The target is a JAB domain-containing protein from Bacillota.

Target sequence: MIIDIGNKKIKINNDTLIPIYDYRQIRPNDCEAGGMLIGSIIRNSNDIVIEDLTLPIKEDIRSRVKYVRSEKHNELLEQKWIESQYTKMYFGEWHTHPQNNPFPSSQDIINWMNLMKKSKTEAEILVFLIAGNSSFKVWIGDRKRKTIHQIYGGDYSEFKMVR

Starting minibinder sequence: MDIRELYVRFLYRRFGSDPEIRRALRAFERARSPEERRRALEPLARVFFRREIDGIPFRLFYELYEAVASE

Predicted structure:
């Protein structure tokens, strides 16, 4: 998918969306899942491609209504950065909600603001994705302005989710 | 002076008192082939990543890799 935010375009590869879709909390006991969004800046432009992610690991804290990403994901990020010949970088977070149509909690907003302040990335914006059971939404965080706003909301049926 | 020498000199000036960084920089400089230089870049990159060093763009390591890859 491609989202135009004025001075740049953000592409999220369908291959990145498929694992997130598969982690949806369809069953009553399914726990929240999440990880990092990883991507690159298009050569000679400001455009961003979200083309990779990290997935839940055993060190994560997961419950029906809570996801806390372990710092051990930094080891996965480091390896992806080196293996990509230093081109892939941290661009934000994804996680699931048990709702059909998600929106961020107060804690989600607090966590996103902290990530915008503290993350070691050259990205001027961060991308945040919440996957509900019927739809997903995408926000950007502007690190200089310290603002968060939604840039996308849509149903999974608009995309081909190949298993 | 090429871009590789410029970046290495900058890193020595700013971080040369750190023994781990100095060791990695010396290994990078002493490499005798592009292959050895690429291998030596990885320990340096890992130290900077793990220490979360401010003021050094991670893109610098891409630029160092490109300079070696074009040899």

All structures and binding outcomes here are computed, not measured.

## Variant 1

Each variant alters the template, the best binder so far, initially the starting design. Substituted residues are always the binder's, and their partners the target's.

In helix 3, Glu42 rests on Ile82. In helix 4, Phe58 touches Trp81 and Lys120 and makes a backbone hydrogen bond to Glu122. Do Glu42 to Gln and Phe58 to Ala leave binding unchanged?

Prediction: No, binding falls sharply, and no reliable complex emerges. Removing the large ring probably empties the space beside Trp81, though Gln42 may contribute.

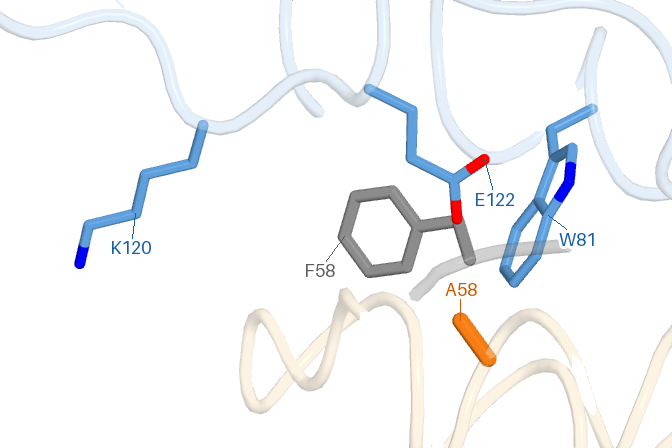
Phe58 to Ala near target Trp81, Lys120 and Glu122, with the old side chain gray, the new orange and target residues blue. The close-ups each come from a single predicted structure, whose polar contacts are dashed; the text goes by what most predictions agree on, which may be fewer bonds.

## Variant 2

Tyr62, in helix 4, lies against Tyr86 and Thr87. Explain what Tyr62 to Arg does to binding.

Prediction: It enhances binding, and this becomes the template. Arginine keeps both contacts, and binder Asp54 now packs against Lys120. The new positive charge sits near target Arg43, however, so the contacts do not fully explain the gain.

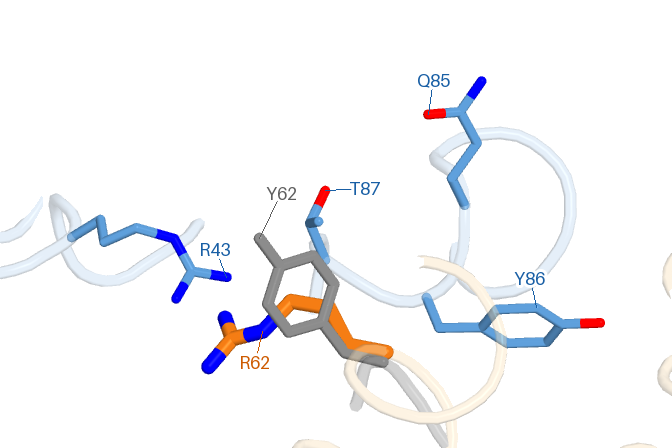
Tyr62 to Arg beside target Arg43, Tyr86 and Thr87.

## Variant 3

Arg50, in helix 3, forms a salt bridge with Glu78, and Glu66, in helix 4, forms one with Arg43. State whether Arg50 to Leu with Glu66 to Gln is favourable or unfavourable for binding.

Prediction: Strongly unfavourable, with no dependable binding pose. Neither neutral replacement can form a salt bridge, and either loss could be responsible.

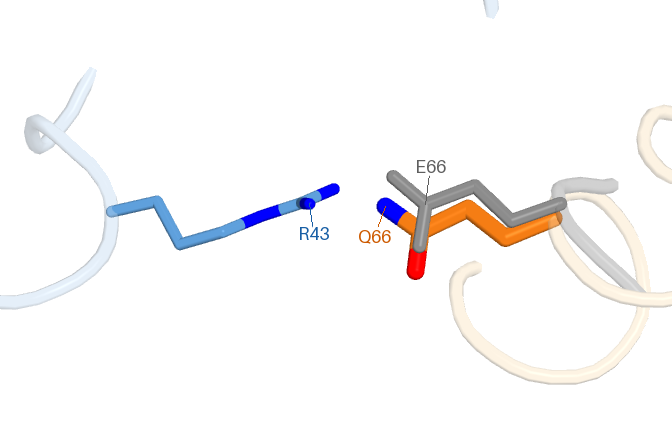
Glu66 to Gln beside target Arg43.

## Variant 4

In helix 4, Pro57 touches Glu122, while Phe61 meets Trp81 and Tyr86. Do Pro57 to Ile and Phe61 to Val impair binding?

Prediction: No, binding improves, and both enter the template. Ile57 has no lasting partner, but Val61 still reaches both rings. Binder Arg62 gains a salt bridge to Glu122 and a hydrogen bond to Tyr86's backbone, while binder Asp54 leaves Lys120 and Phe58 loses its backbone bond. The smaller valine may let the helix settle differently.

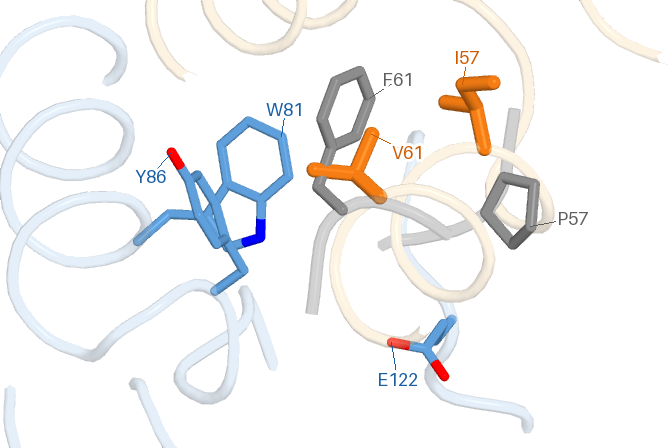
Phe61 to Val and Pro57 to Ile near target Trp81, Tyr86 and Glu122.

## Variant 5

Phe49, in helix 3, nestles among Asn74, Leu77, Glu78 and Trp81. Ile53, in the following loop, grazes Lys120. Do Phe49 to Leu and Ile53 to Val leave binding unchanged?

Prediction: No, binding drops steeply. Leu49 loses Asn74 and Leu77, while Val53 still grazes Lys120. Leucine seems too small to fill the ring's site.

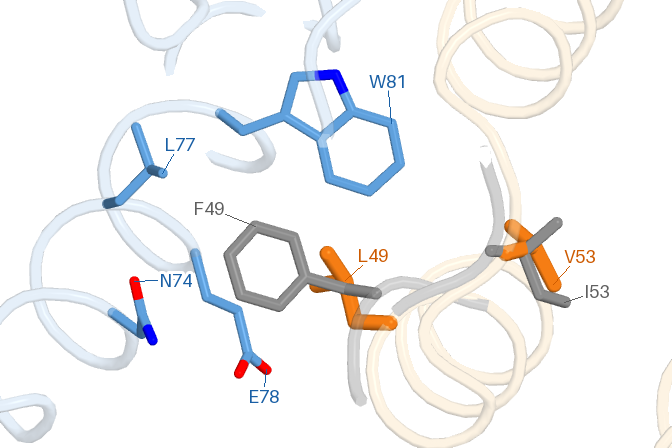
Phe49 to Leu and Ile53 to Val, with target Asn74, Leu77, Glu78 and Trp81.

## Variant 6

Arg46, in helix 3, pairs with Glu78 and touches Ile82. Tyr65, in helix 4, hydrogen-bonds to Gln85 and lies against it and Tyr86. Explain what Arg46 to Trp and Tyr65 to Asn do to binding.

Prediction: They impair it severely, leaving the pose uncertain. Tryptophan cannot replace the salt bridge, and asparagine lacks tyrosine's reach. Either could explain the decline.

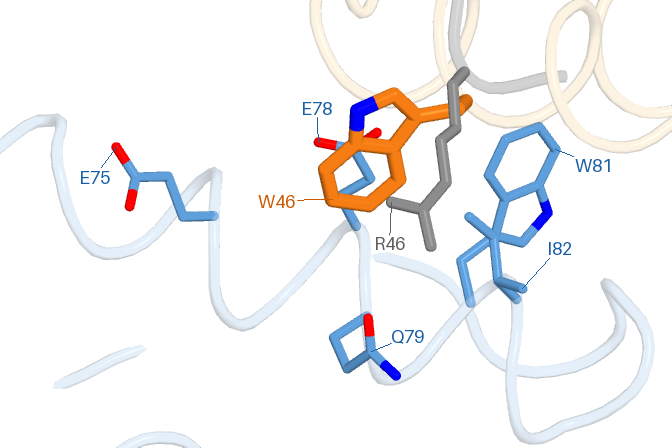
Arg46 to Trp, overlaid on the template's pose, near target Glu78, Gln79 and Ile82.

## Variant 7

Phe58 now contacts Trp81, Lys120, Thr121 and Glu122, and Val61 touches Trp81 and Tyr86. State whether Phe58 to Leu with Val61 to Ala is favourable or unfavourable for binding.

Prediction: Highly unfavourable. Ala61 keeps both partners, but Leu58 retains only Trp81, and binder Phe49 loses Asn74. Shrinking two neighbouring side chains probably loosens the hydrophobic centre.

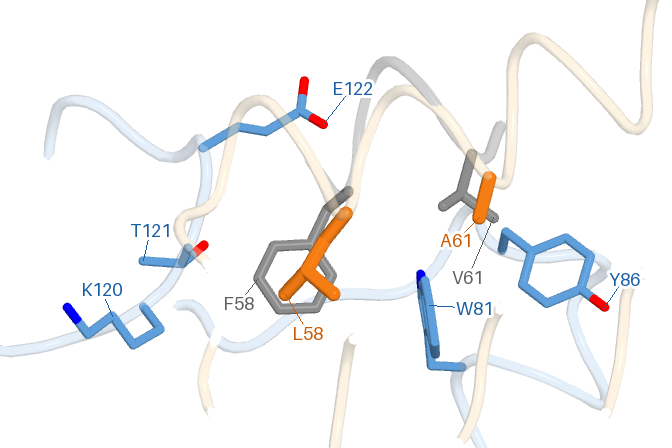
Phe58 to Leu and Val61 to Ala, with target Trp81, Tyr86 and Lys120 to Glu122.

## Variant 8

Phe49 sits among Asn74, Leu77, Glu78 and Trp81, while Arg62 engages Tyr86, Thr87 and Glu122. Do Phe49 to Tyr and Arg62 to His impair binding?

Prediction: Yes, greatly. Tyr49 hydrogen-bonds to the backbone of Asn74 and Glu78 but loses Leu77. His62 only touches Tyr86, without arginine's salt bridge or hydrogen bond. The new bonds apparently cannot offset these losses.

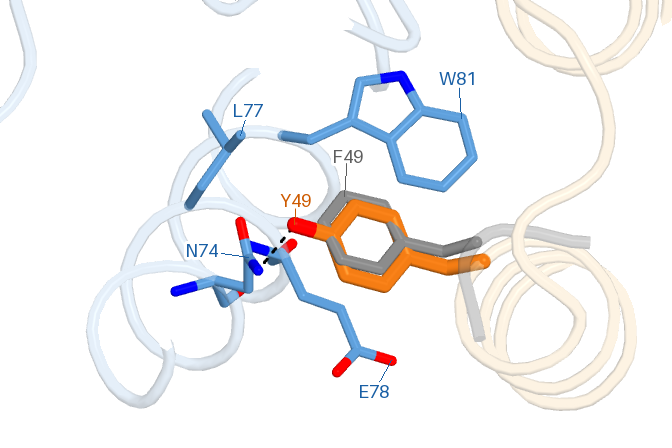
Phe49 to Tyr among target Asn74, Leu77, Glu78 and Trp81.

## Variant 9

Ala45, in helix 3, tucks against Trp81 and Tyr86, one turn from Phe49 and its site by Leu77. Do Ala45 to Tyr and Phe49 to His leave binding unchanged?

Prediction: No, binding is much weaker, and no convincing complex forms. Tyrosine may crowd a space suited to a methyl group, and histidine is more polar than the ring it replaces.

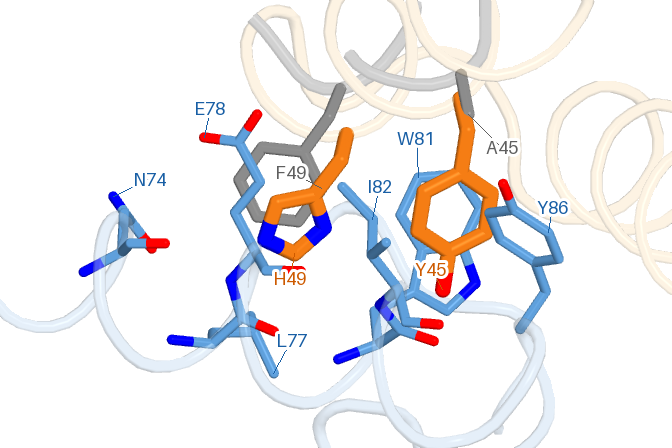
Phe49 to His and Ala45 to Tyr, overlaid on the template's pose, near target Leu77, Trp81 and Tyr86.

## Variant 10

Glu35, in helix 3, has no persistent target contact. Explain what Glu35 to Ala does to binding.

Prediction: It leaves binding about the same, and the template keeps Glu35. Alanine finds no partner either, as expected away from the interface.

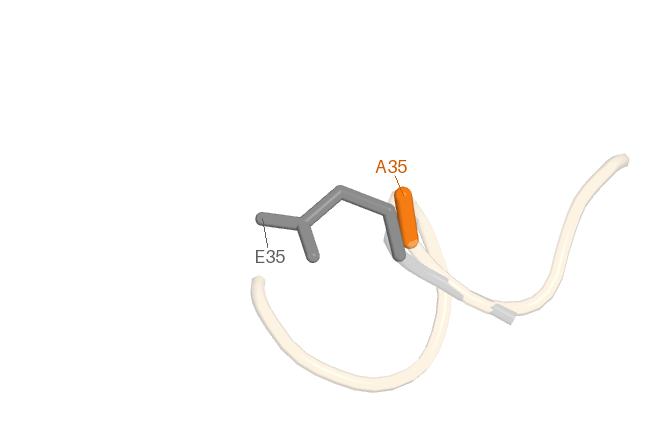
Glu35 to Ala, with no target residue close enough to draw.

## Variant 11

Glu52, in the loop, brushes Lys120, and Gly55, opening helix 4, brushes Thr121 and Glu122. State whether Glu52 to Thr with Gly55 to Asp is favourable or unfavourable for binding.

Prediction: Favourable, and both join the template. Thr52 and binder Phe49 make backbone hydrogen bonds with Lys120, and binder Ile53 reaches Lys118, although Arg62 loses its hydrogen bond to Tyr86. Asp55 only skims Thr121, Glu122 and Arg143. Together, the substitutions seem to seat the binder's loop more snugly against the target's.

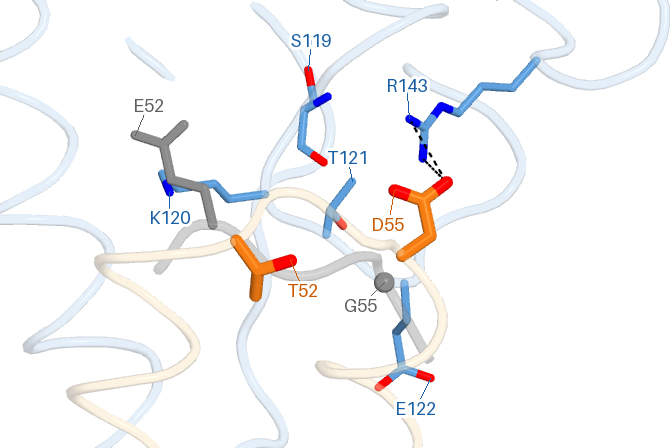
Gly55 to Asp and Glu52 to Thr near target Lys120, Thr121, Glu122 and Arg143.

## Variant 12

Glu42 rests on Ile82, and Phe49 now touches Lys120 as well as Asn74, Leu77, Glu78 and Trp81. Do Glu42 to Lys and Phe49 to Tyr impair binding?

Prediction: Yes, substantially. Lys42 keeps Ile82. Tyr49 hydrogen-bonds to Asn74's backbone but again loses Leu77, and binder Ile53 and Arg59 lose contacts too. The hydroxyl may displace the ring, though the charge reversal could also matter.

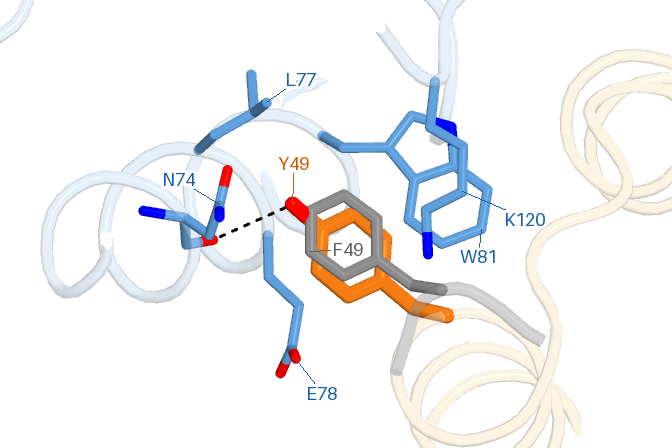
Phe49 to Tyr with target Asn74, Leu77, Glu78, Trp81 and Lys120.

## Variant 13

Leu41, in helix 3, leans on Tyr86. Does Leu41 to Trp leave binding unchanged?

Prediction: No, binding plunges, and the binder cannot be placed with confidence. Tryptophan is also hydrophobic, so its bulk is the likely problem.

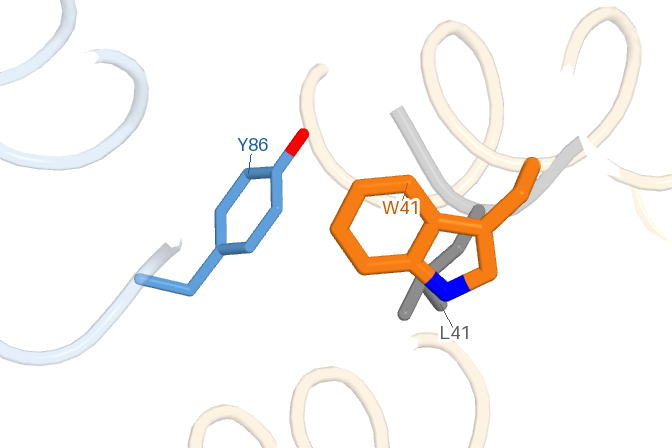
Leu41 to Trp beside target Tyr86.

## Variant 14

Asp55 skims Thr121, Glu122 and Arg143, while Phe58 contacts Trp81 and Lys120 to Glu122. Explain what Asp55 to Pro and Phe58 to Tyr do to binding.

Prediction: They impair it. Pro55 meets Thr121, but Tyr58 loses Lys120 and Thr121, and the backbone bonds from binder Phe49 and Thr52 to Lys120 vanish. Proline's rigidity or the added hydroxyl may disturb the fit between the loops.

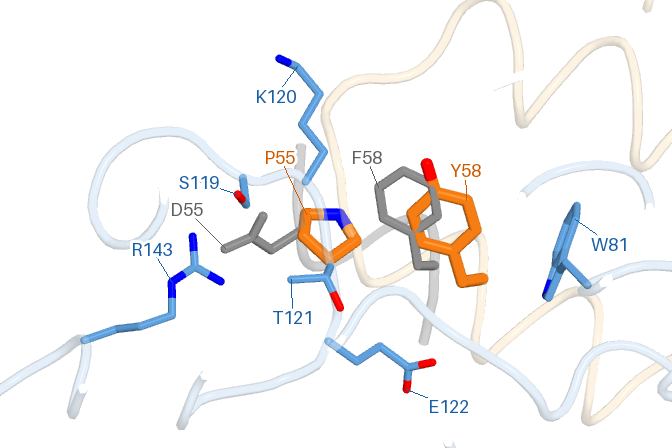
Phe58 to Tyr and Asp55 to Pro near target Trp81, Lys120, Thr121 and Glu122.

## Variant 15

Arg50 pairs with Glu78, and Tyr65 lies against Gln85 and Tyr86. State whether Arg50 to Glu with Tyr65 to Thr is favourable or unfavourable for binding.

Prediction: Very unfavourable, with no trustworthy pose. Glu50 would face a like charge, and threonine is probably too short to replace the ring. Their effects cannot be separated.

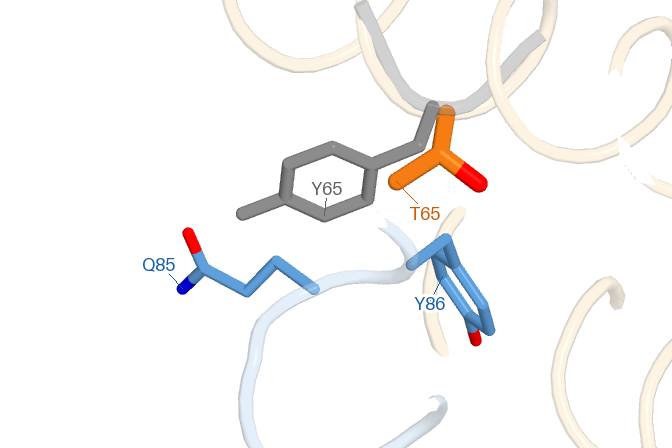
Tyr65 to Thr, overlaid on the template's pose, beside target Gln85 and Tyr86.

## Variant 16

Leu41 touches Tyr86, and Phe58 spans Trp81 and the Lys120 loop. Do Leu41 to Asn and Phe58 to Leu impair binding?

Prediction: Yes, heavily, and the complex is poorly defined. One position turns polar and the other shrinks, so both probably give up hydrophobic packing.

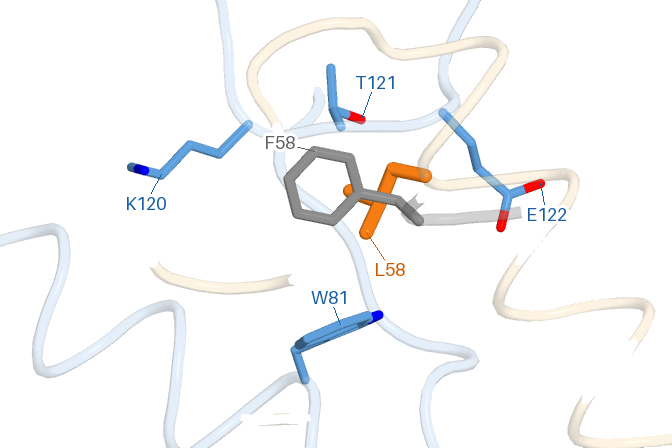
Phe58 to Leu, overlaid on the template's pose, near target Trp81 and Lys120 to Glu122.

## Variant 17

Arg62 lies along Tyr86 and Thr87, near Arg43, and forms a salt bridge with Glu122. Does Arg62 to Ile leave binding unchanged?

Prediction: No, binding falls a long way, with no settled pose. Short, branched isoleucine presumably matches neither the reach that tyrosine and arginine offer here nor arginine's charge pairing.

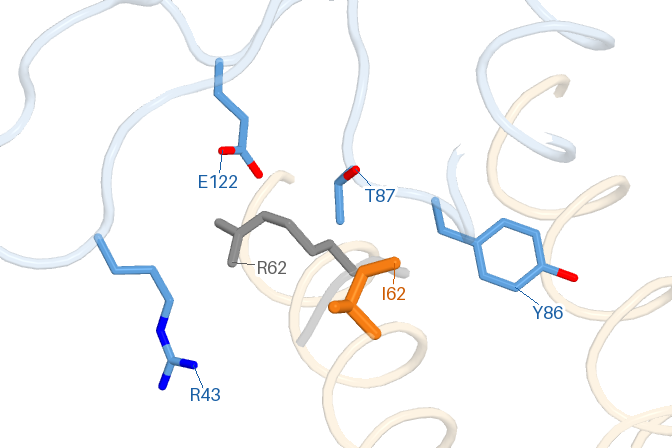
Arg62 to Ile near target Arg43, Tyr86, Thr87 and Glu122.

## Variant 18

Phe48, in helix 3, has no regular partner on the target. Explain what Phe48 to Leu does to binding.

Prediction: It enhances binding, and the substitution is kept. Leu48 has no partner either, and the only addition is binder Arg46 packing against Glu78. The effect may be indirect, as the contacts explain little.

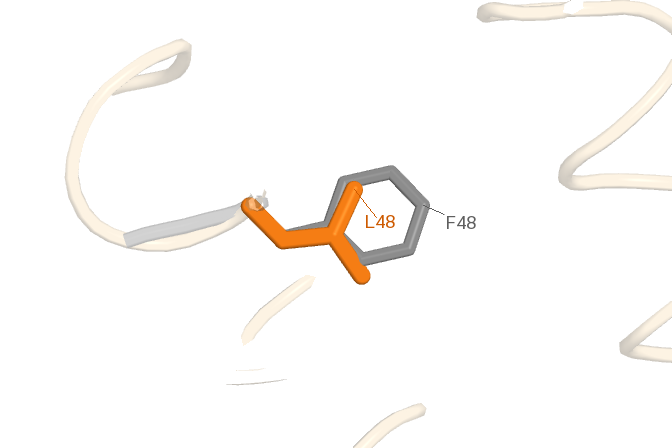
Phe48 to Leu, with no target residue close enough to draw.

## What the target wants

Variant 18 is the best design, with a confidently modelled interface and far better predicted binding than the start. It carries Phe48 to Leu, Glu52 to Thr, Gly55 to Asp, Pro57 to Ile, Phe61 to Val and Tyr62 to Arg.

Final sequence: MDIRELYVRFLYRRFGSDPEIRRALRAFERARSPEERRRALEPLARVLFRRTIDDIIFRLVRELYEAVASE

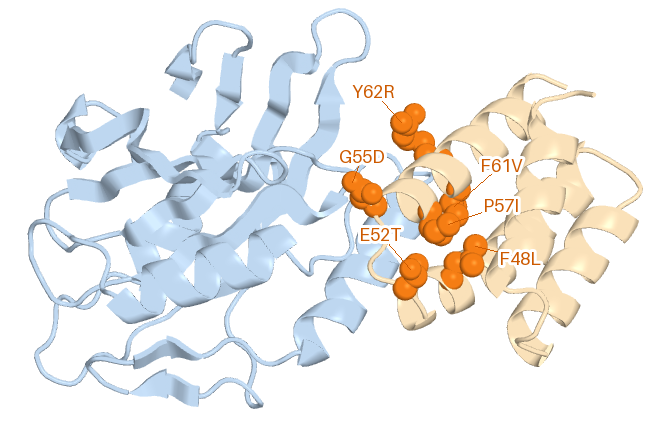
The final complex, with the target pale blue, the binder pale orange and side chains that differ from the start as orange spheres.

The predictions favour a closely fitted hydrophobic centre over target Trp81 and Tyr86: phenylalanine at binder positions 49 and 58, leucine at 41, alanine at 45 and valine at 61. Around it, they favour binder Arg46 and Arg50 facing target Glu78, Arg62 facing Glu122, Glu66 facing Arg43, and Tyr65 against Gln85. A binder loop carrying Thr52, followed by Asp55, suits the backbone contacts with target Lys120.

Most of these preferences rest on paired substitutions, and only tryptophan at 41 and isoleucine at 62 are predicted to harm binding on their own. The results also argue against smaller or more polar side chains at 49 and 58, bulk at 45, short replacements at 65, and removing the salt bridges around the edge.